# A nanobody against a helical face of a histidine kinase

A tyrosine near the start of the target chain offers a binder both an aromatic ring and a hydroxyl. It lies on a helical surface of leucines and phenylalanines, interspersed with polar and charged residues. The target is a histidine kinase from Sediminicola, possibly a single domain of it, and the binder is a nanobody.

Target sequence: MKEVPHLNYIRELSGGDEVLEKKFIALIKNEFPIEKEIYLENLEDKKYKDTRQMVQKLKPKLNFLGLQEGYRLALRYEEDLQYEDPKLQKEFLEILERIESYINTL

Starting nanobody: QVQLVESGGGLVQPGGRLRLSCAASGFTYDIFRVQWYRQSPGTERELVAAIYVMIDYTDYGDSVKGRFTISRDNAKTTVYLEMNSLKPEDTATYYCSAFEFPRNYWGRGTQVTVSS

Predicted starting complex, target first:
């Protein structure tokens, strides 16, 4: 089953406060593209420690967007990268592309 | 097992200070909102302070603005409430609450008593 991003979690966190909701959305829209770019550069250069750090930075954004399966995959990927094993990189990229497409509609 | 454990309460004189801690453990996902509530006997529960992690945003109840500060230890999943210039009206049981969608979790509370 393929998860889709959504704003339900952000709305519950915000408790109906539109200003607060917009702050969460703005955080994601402002940070995600830069973090994805740095992640891809580090992975291409096989800098697995730095790649792992970027997965750690990206991981909360999966949670914000309700991607619980994706979050669990990110945890496994993070552990694999500690041992310099990027075997989940294709699956993680698919998640990042889903997020990118979604945030561009916001 | 999800747990929130408050500590740091006690008896203090008017004008005094206390620092409460809320230690969180057992959560599956990141915690982005932690709140402190308080309740005195015969009154309704009142929001004291909230911290929204990641967006660097804090909010306070009107009765504590300028006197209380909520903060977080980035090295640990602990949230603090620094209470200054305490008044008898601040006497209450203080509870921390953390949100992990779709549920709020609550600690058992810690008693704060401000009296001469």

Every structure and outcome here is a computed prediction, and none comes from an experiment. Numbering runs sequentially along each chain and follows no antibody scheme. Each mutant is compared with the parent sequence, meaning the best design so far, and its mutations are carried forward only if it ranks better.

## CDR1 and CDR3, from target Y9 to Y71

Problem: What happens with D to N at position 30 and F to W at position 32, both in CDR1?

Solution: The mutant ranks far worse and has no reliable pose. In the parent, binder D30 hydrogen-bonds to target Y71 and, through its backbone, to N63. Binder F32 rests against target Y9, L13, P60, N63 and F64. The lost charge or the bulkier ring could be responsible.

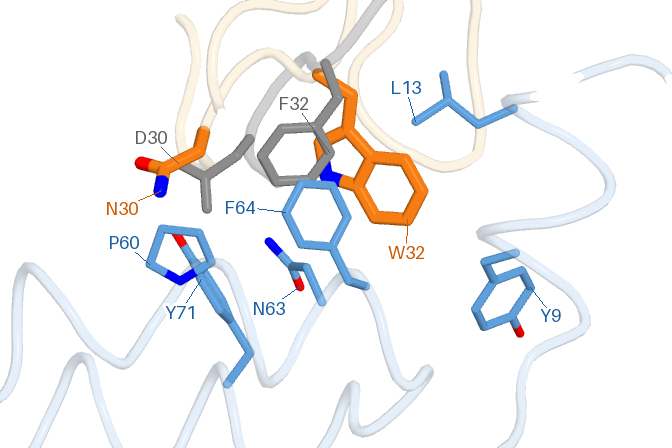
Mutations D30N and F32W near target Y9, N63, F64 and Y71, with old side chains gray, new ones orange and target residues blue. Dashes in these pictures mark polar contacts in a single prediction; the description keeps to bonds found in a majority of the models.

Problem: How does CDR1 take Y to I at position 29 with R to P at position 33?

Solution: It is far inferior by the score, with no dependable placement. Binder Y29 normally lies against target N63, Q68 and Y71 and hydrogen-bonds to R72, while binder R33 bonds to the backbone of target E12 and L13. Neither new side chain can make such bonds, and proline may also distort the loop.

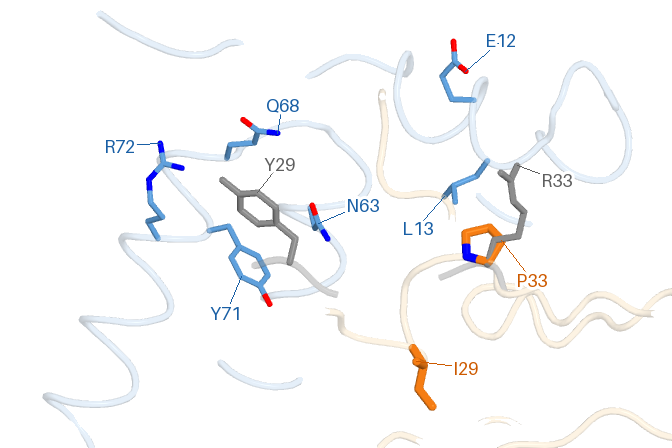
Y29I and R33P, laid onto the parent's pose, near target E12, L13, Y71 and R72.

Problem: In CDR3, what follows from F to K at position 99 and R to G at position 103?

Solution: The ranking is about level, so the parent stays. Binder F99 covers target Y9, E12 and L13. Lysine keeps the L13 contact and forms a salt bridge with E12, which may offset the lost ring packing. Position 103 has no steady target contact either way.

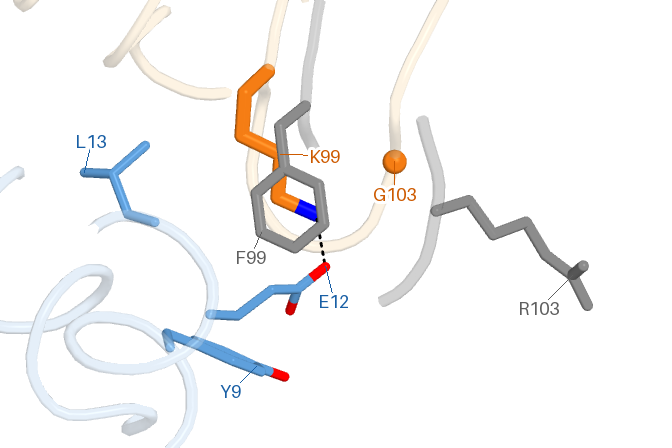
F99K and R103G with target Y9, E12 and L13.

Problem: What about D to E at position 30 with F to M at position 101?

Solution: The score hardly moves. Binder E30 keeps the bonds to target N63 and Y71 and reaches P60. The flexible M101 retains target Y9 and exchanges E12 for L13, N63 and F64. Binder F32 meanwhile loses Y9 and P60, so gains and losses may cancel.

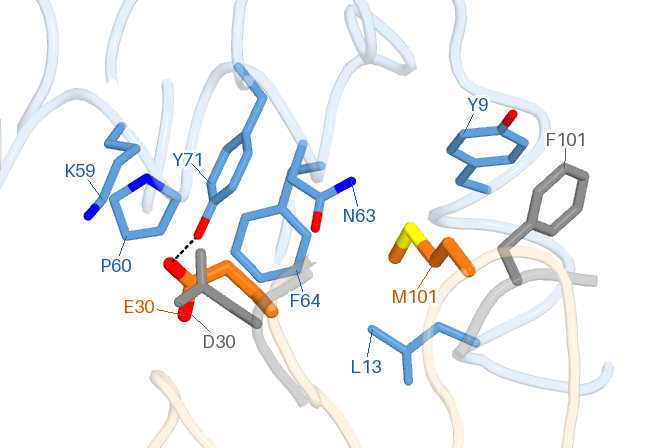
D30E and F101M among target Y9, P60, N63, F64 and Y71.

Problem: How does F to G at position 32 fare alongside R to P at position 33?

Solution: This mutant ranks far worse, and its pose is uncertain. It removes both the ring lying between target Y9 and F64 and the arginine bonding to the target backbone. Proline at 33 has now appeared in two mutants without a reliable pose, though never alone.

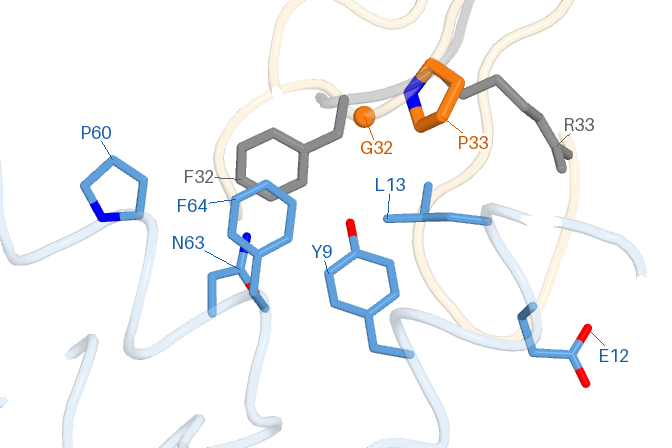
F32G and R33P, laid onto the parent's pose, near target Y9, E12, L13 and F64.

Problem: Where do F to I at position 32 and F to V at position 99 leave the design?

Solution: It ranks worse. Binder I32 still meets target Y9, L13 and F64 but misses P60 and N63. V99 only grazes Y9, apparently too short to cover E12 and L13. The bond from binder Y29 to target R72 also disappears.

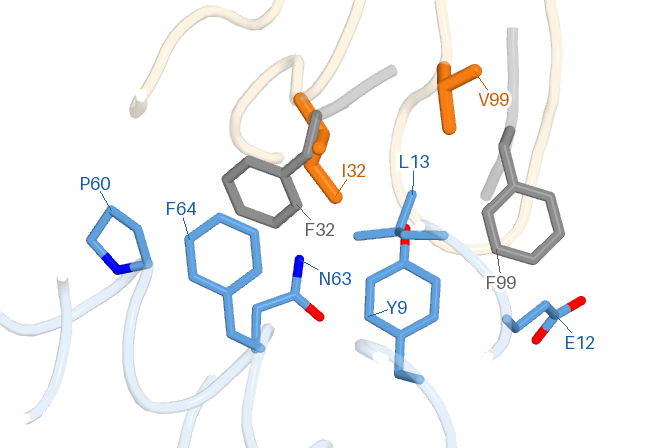
F32I and F99V facing target Y9, E12, L13 and F64.

Problem: What comes of D to I at position 30 and F to S at position 32?

Solution: The result is far inferior by the score, and no trustworthy pose emerges. Isoleucine cannot reproduce the aspartate's hydrogen bond to target Y71, and serine puts a small polar group against a mostly nonpolar patch. Their separate effects are unknown.

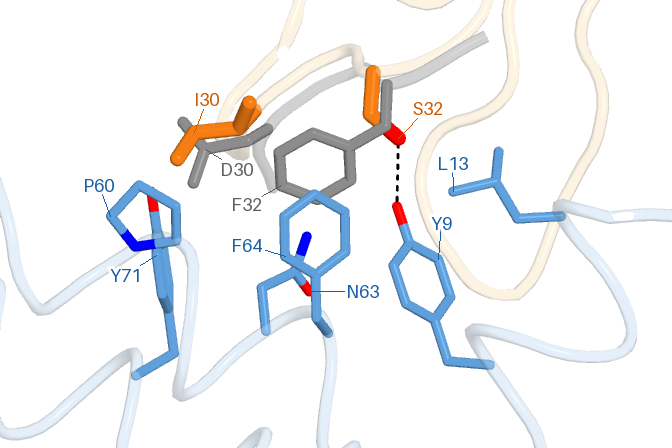
D30I and F32S near target Y9, L13, F64 and Y71.

## CDR2 and its neighbours, around target F24 and F64

Problem: What is the effect of I to V at position 55 in CDR2, with E to D at position 100 in CDR3?

Solution: The pair ranks worse. Binder V55 keeps the isoleucine's contacts with target K23 and F24 and adds L27, while D100 loses a faint touch on target Y9. Elsewhere, binder Y57 gains a bond to target D17 and binder Y29 leaves Q68. These contacts do not clearly explain the decline.

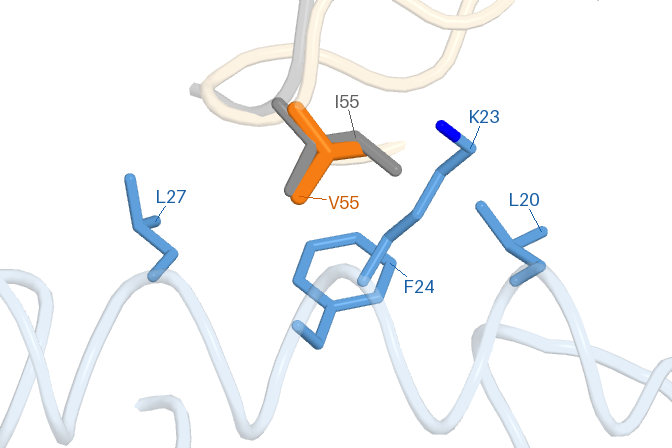
I55V beside target L20, K23, F24 and L27.

Problem: How do F to N at position 32 and Y to F at position 52 compare with the parent?

Solution: They are inferior by the score. Binder F52 sits on target L20 and F24 just as the tyrosine does. Binder N32 keeps only target L13 and F64, so a polar amide against nonpolar residues is the likelier cost.

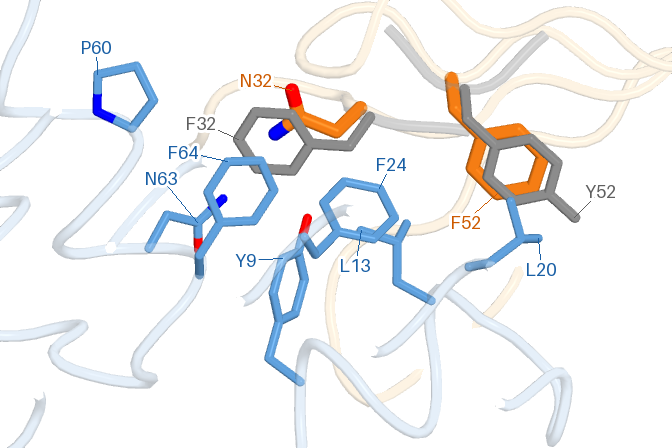
F32N and Y52F with target L13, L20, F24 and F64.

Problem: What results from F to G at position 32 with F to Y at position 101?

Solution: The mutant ranks better and becomes the parent sequence. Binder G32 gives up the ring's packing but makes a backbone hydrogen bond to target Y9. Binder Y101 keeps target Y9 and E12, adds N8 and bonds through its backbone to Q68. Binder D30 gains target F64, and M54 gains F24 and I28. Removing the ring may let the loops settle closer, although the two mutations share the credit.

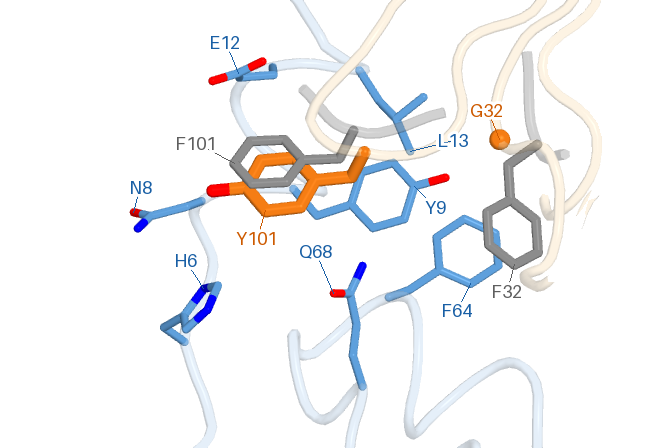
F32G and F101Y near target N8, Y9, E12 and Q68.

Problem: How does CDR2 respond to Y to R at position 52 and I to T at position 55?

Solution: It ranks far worse. Binder R52 bonds to the backbone of target L13 and keeps L20 but leaves F24, while T55 touches only F24. This leucine and phenylalanine patch probably prefers nonpolar cover to a charge and a hydroxyl.

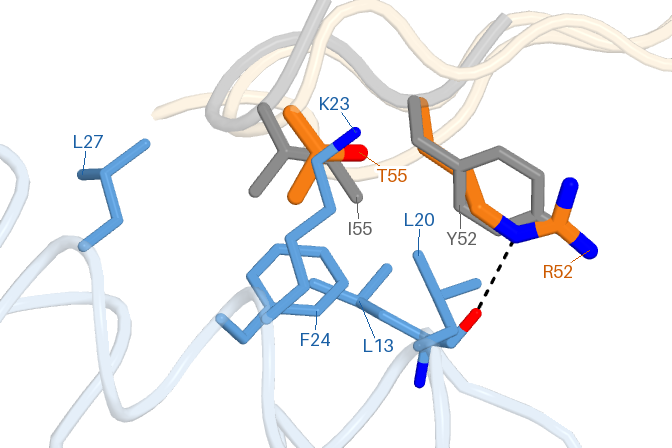
Y52R and I55T against target L13, L20 and F24.

Problem: What do V to Q at position 53 and Y to G at position 101 do?

Solution: They are superior by the score, and both pass into the parent sequence. Binder V53 has no steady contact, whereas the longer Q53 reaches target F64. G101 merely brushes target Y9 and Q68, and binder D30 loses its backbone bonds and its F64 contact. Binder R33 and Y52, however, now both press on target L13. Better packing around L13 and F64 plausibly outweighs the losses.

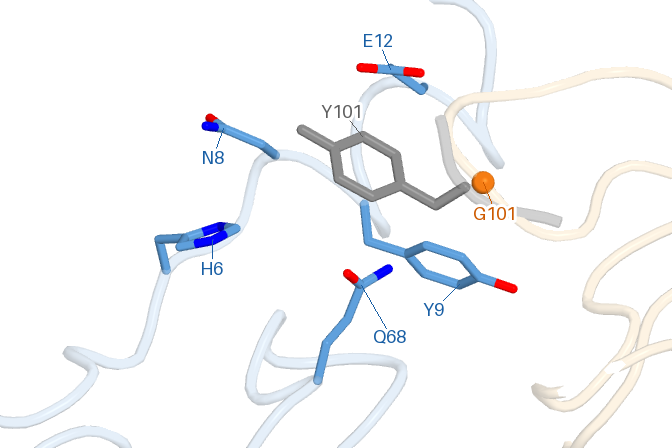
Y101G near target N8, Y9, E12 and Q68.

## The loops across target L13, L27 and Y71

Problem: What happens with Y to V at position 29 and R to H at position 33?

Solution: The mutant ranks far worse and cannot be placed with confidence. Valine lacks the reach and hydroxyl with which binder Y29 meets target Q68, Y71 and R72. Histidine, shorter than arginine and mostly neutral, may miss the backbone of target L13.

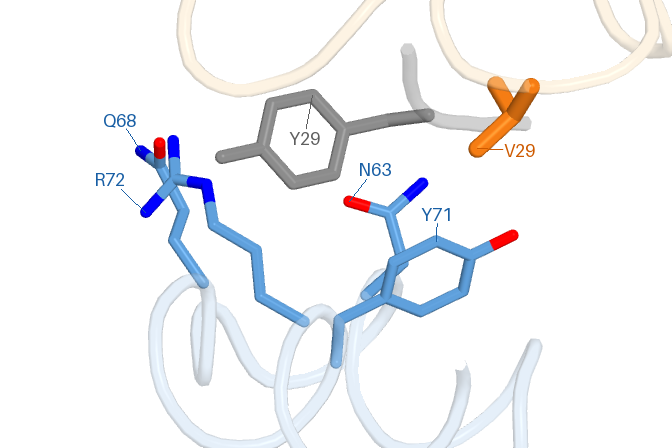
Y29V beside target N63, Q68, Y71 and R72.

Problem: How does D to E at position 30 fare with F to P at position 99?

Solution: It is far inferior by the score. Binder E30 preserves the contacts with target P60 and Y71 and adds a backbone bond to N63. P99 keeps target Y9 but uncovers E12 and L13. Since E30 appears in an earlier, level mutant, proline is the stronger suspect.

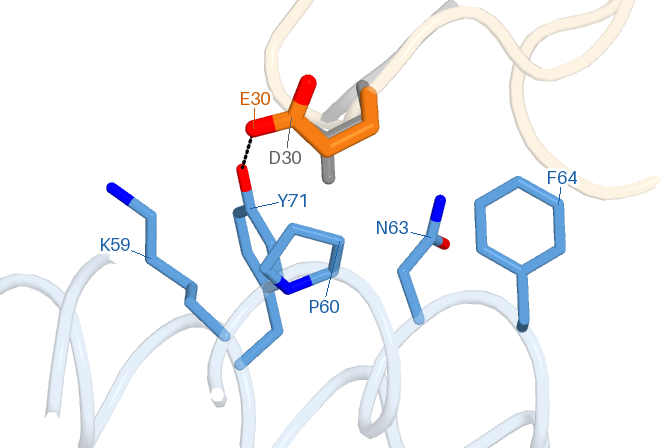
D30E near target P60, N63 and Y71.

Problem: What follows from I to V at position 55 and P to A at position 102?

Solution: This pair ranks far worse. Binder I55 lies on target F24 and L27 in this parent, and valine exchanges L27 for K23. Position 102 hardly meets the target in either form. Less nonpolar cover or a looser CDR3 might matter, but the contact changes are small for such a drop.

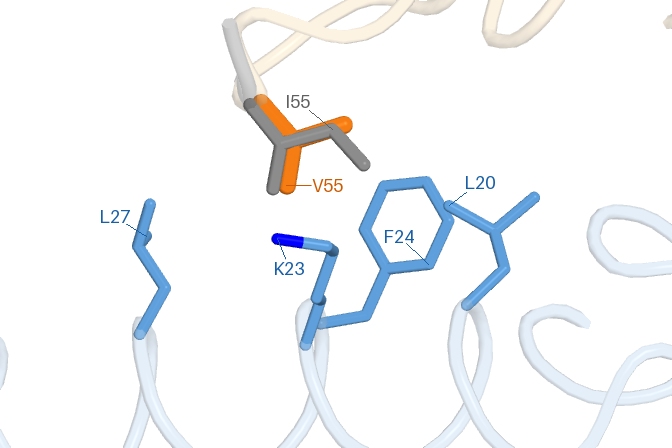
I55V with target K23, F24 and L27.

Problem: What about G to Y at position 32 with F to W at position 99?

Solution: By the score, the mutant is far inferior. Binder Y32 meets target P60, N63 and F64 but forfeits the backbone bond to Y9, while W99 touches the same residues as F99. Binder Q53 loses target F64 and M54 loses I28, suggesting that the added bulk displaces CDR2.

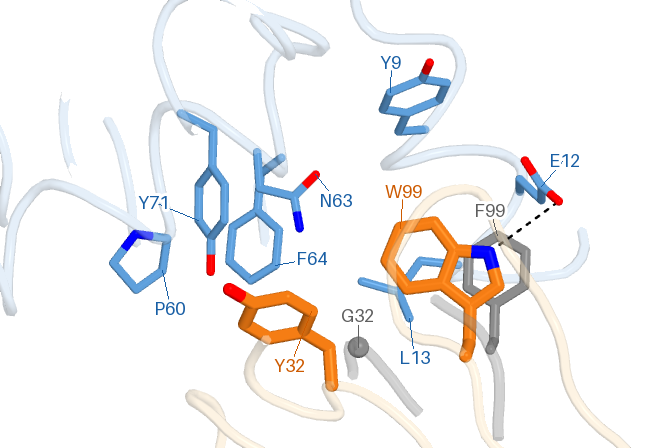
G32Y and F99W among target Y9, E12, L13, P60 and F64.

Problem: How do Y to E at position 29 and R to M at position 33 affect the design?

Solution: It ranks far worse and adopts a different pose. Binder E29 leaves target Q68, Y71 and R72 and only skims target N30. Binder M33, whose side chain cannot donate a hydrogen bond, moves from target L13 to K57 and P60. The old residues probably help fix the orientation.

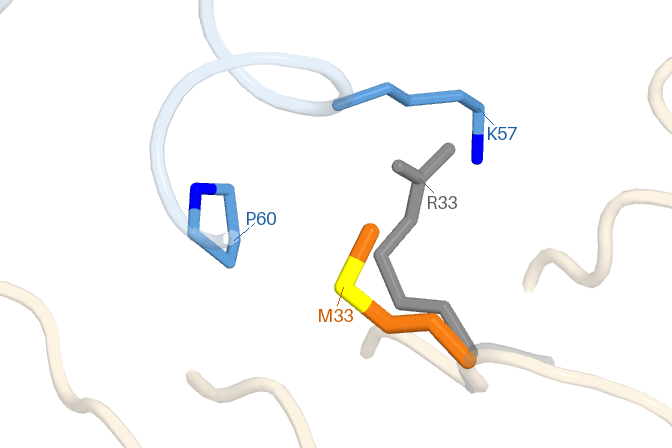
R33M near target K57 and P60, with the parent laid onto the new pose.

## What the target wants

The best design carries G32, Q53 and G101. It ranks far better than the start, and its predicted interface is confident.

Final nanobody: QVQLVESGGGLVQPGGRLRLSCAASGFTYDIGRVQWYRQSPGTERELVAAIYQMIDYTDYGDSVKGRFTISRDNAKTTVYLEMNSLKPEDTATYYCSAFEGPRNYWGRGTQVTVSS

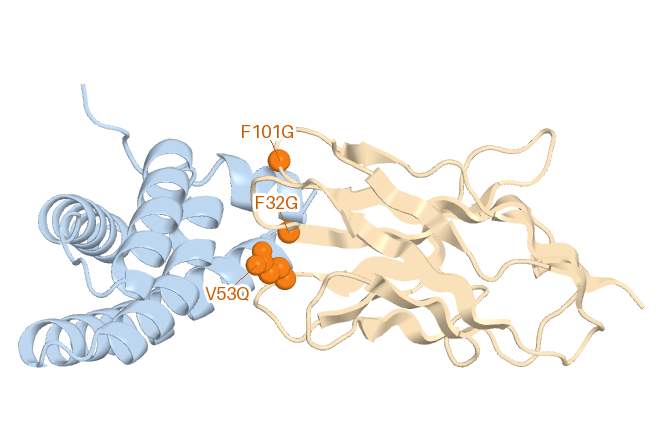
The whole final complex, with the target pale blue, the binder pale orange and side chains that differ from the start as orange spheres.

In CDR1, the predictions favor a tyrosine at 29 to meet target Y71 and R72, an acidic residue at 30 to bond with Y71, and an arginine at 33 for the L13 backbone. Every mutant lacking R33 loses or changes its pose, though each also carries a second mutation. Glycine at 32, bonding to target Y9, is favored in the company of the changes at 101.

In CDR2, they favor largely nonpolar cover from Y52, M54, I55 and Y57 over target L13, L20, F24, L27, I28 and F64, with Q53 also reaching F64. In CDR3, position 99 suits a side chain that spans target E12 and L13, either phenylalanine or, in the starting background, lysine. Position 101 can do without a side chain.

Judging from these paired mutations, the changes to avoid are proline at 33 or 99, shorter or more polar residues at 55, a charge at 52, and large rings added at 32 and 99 together.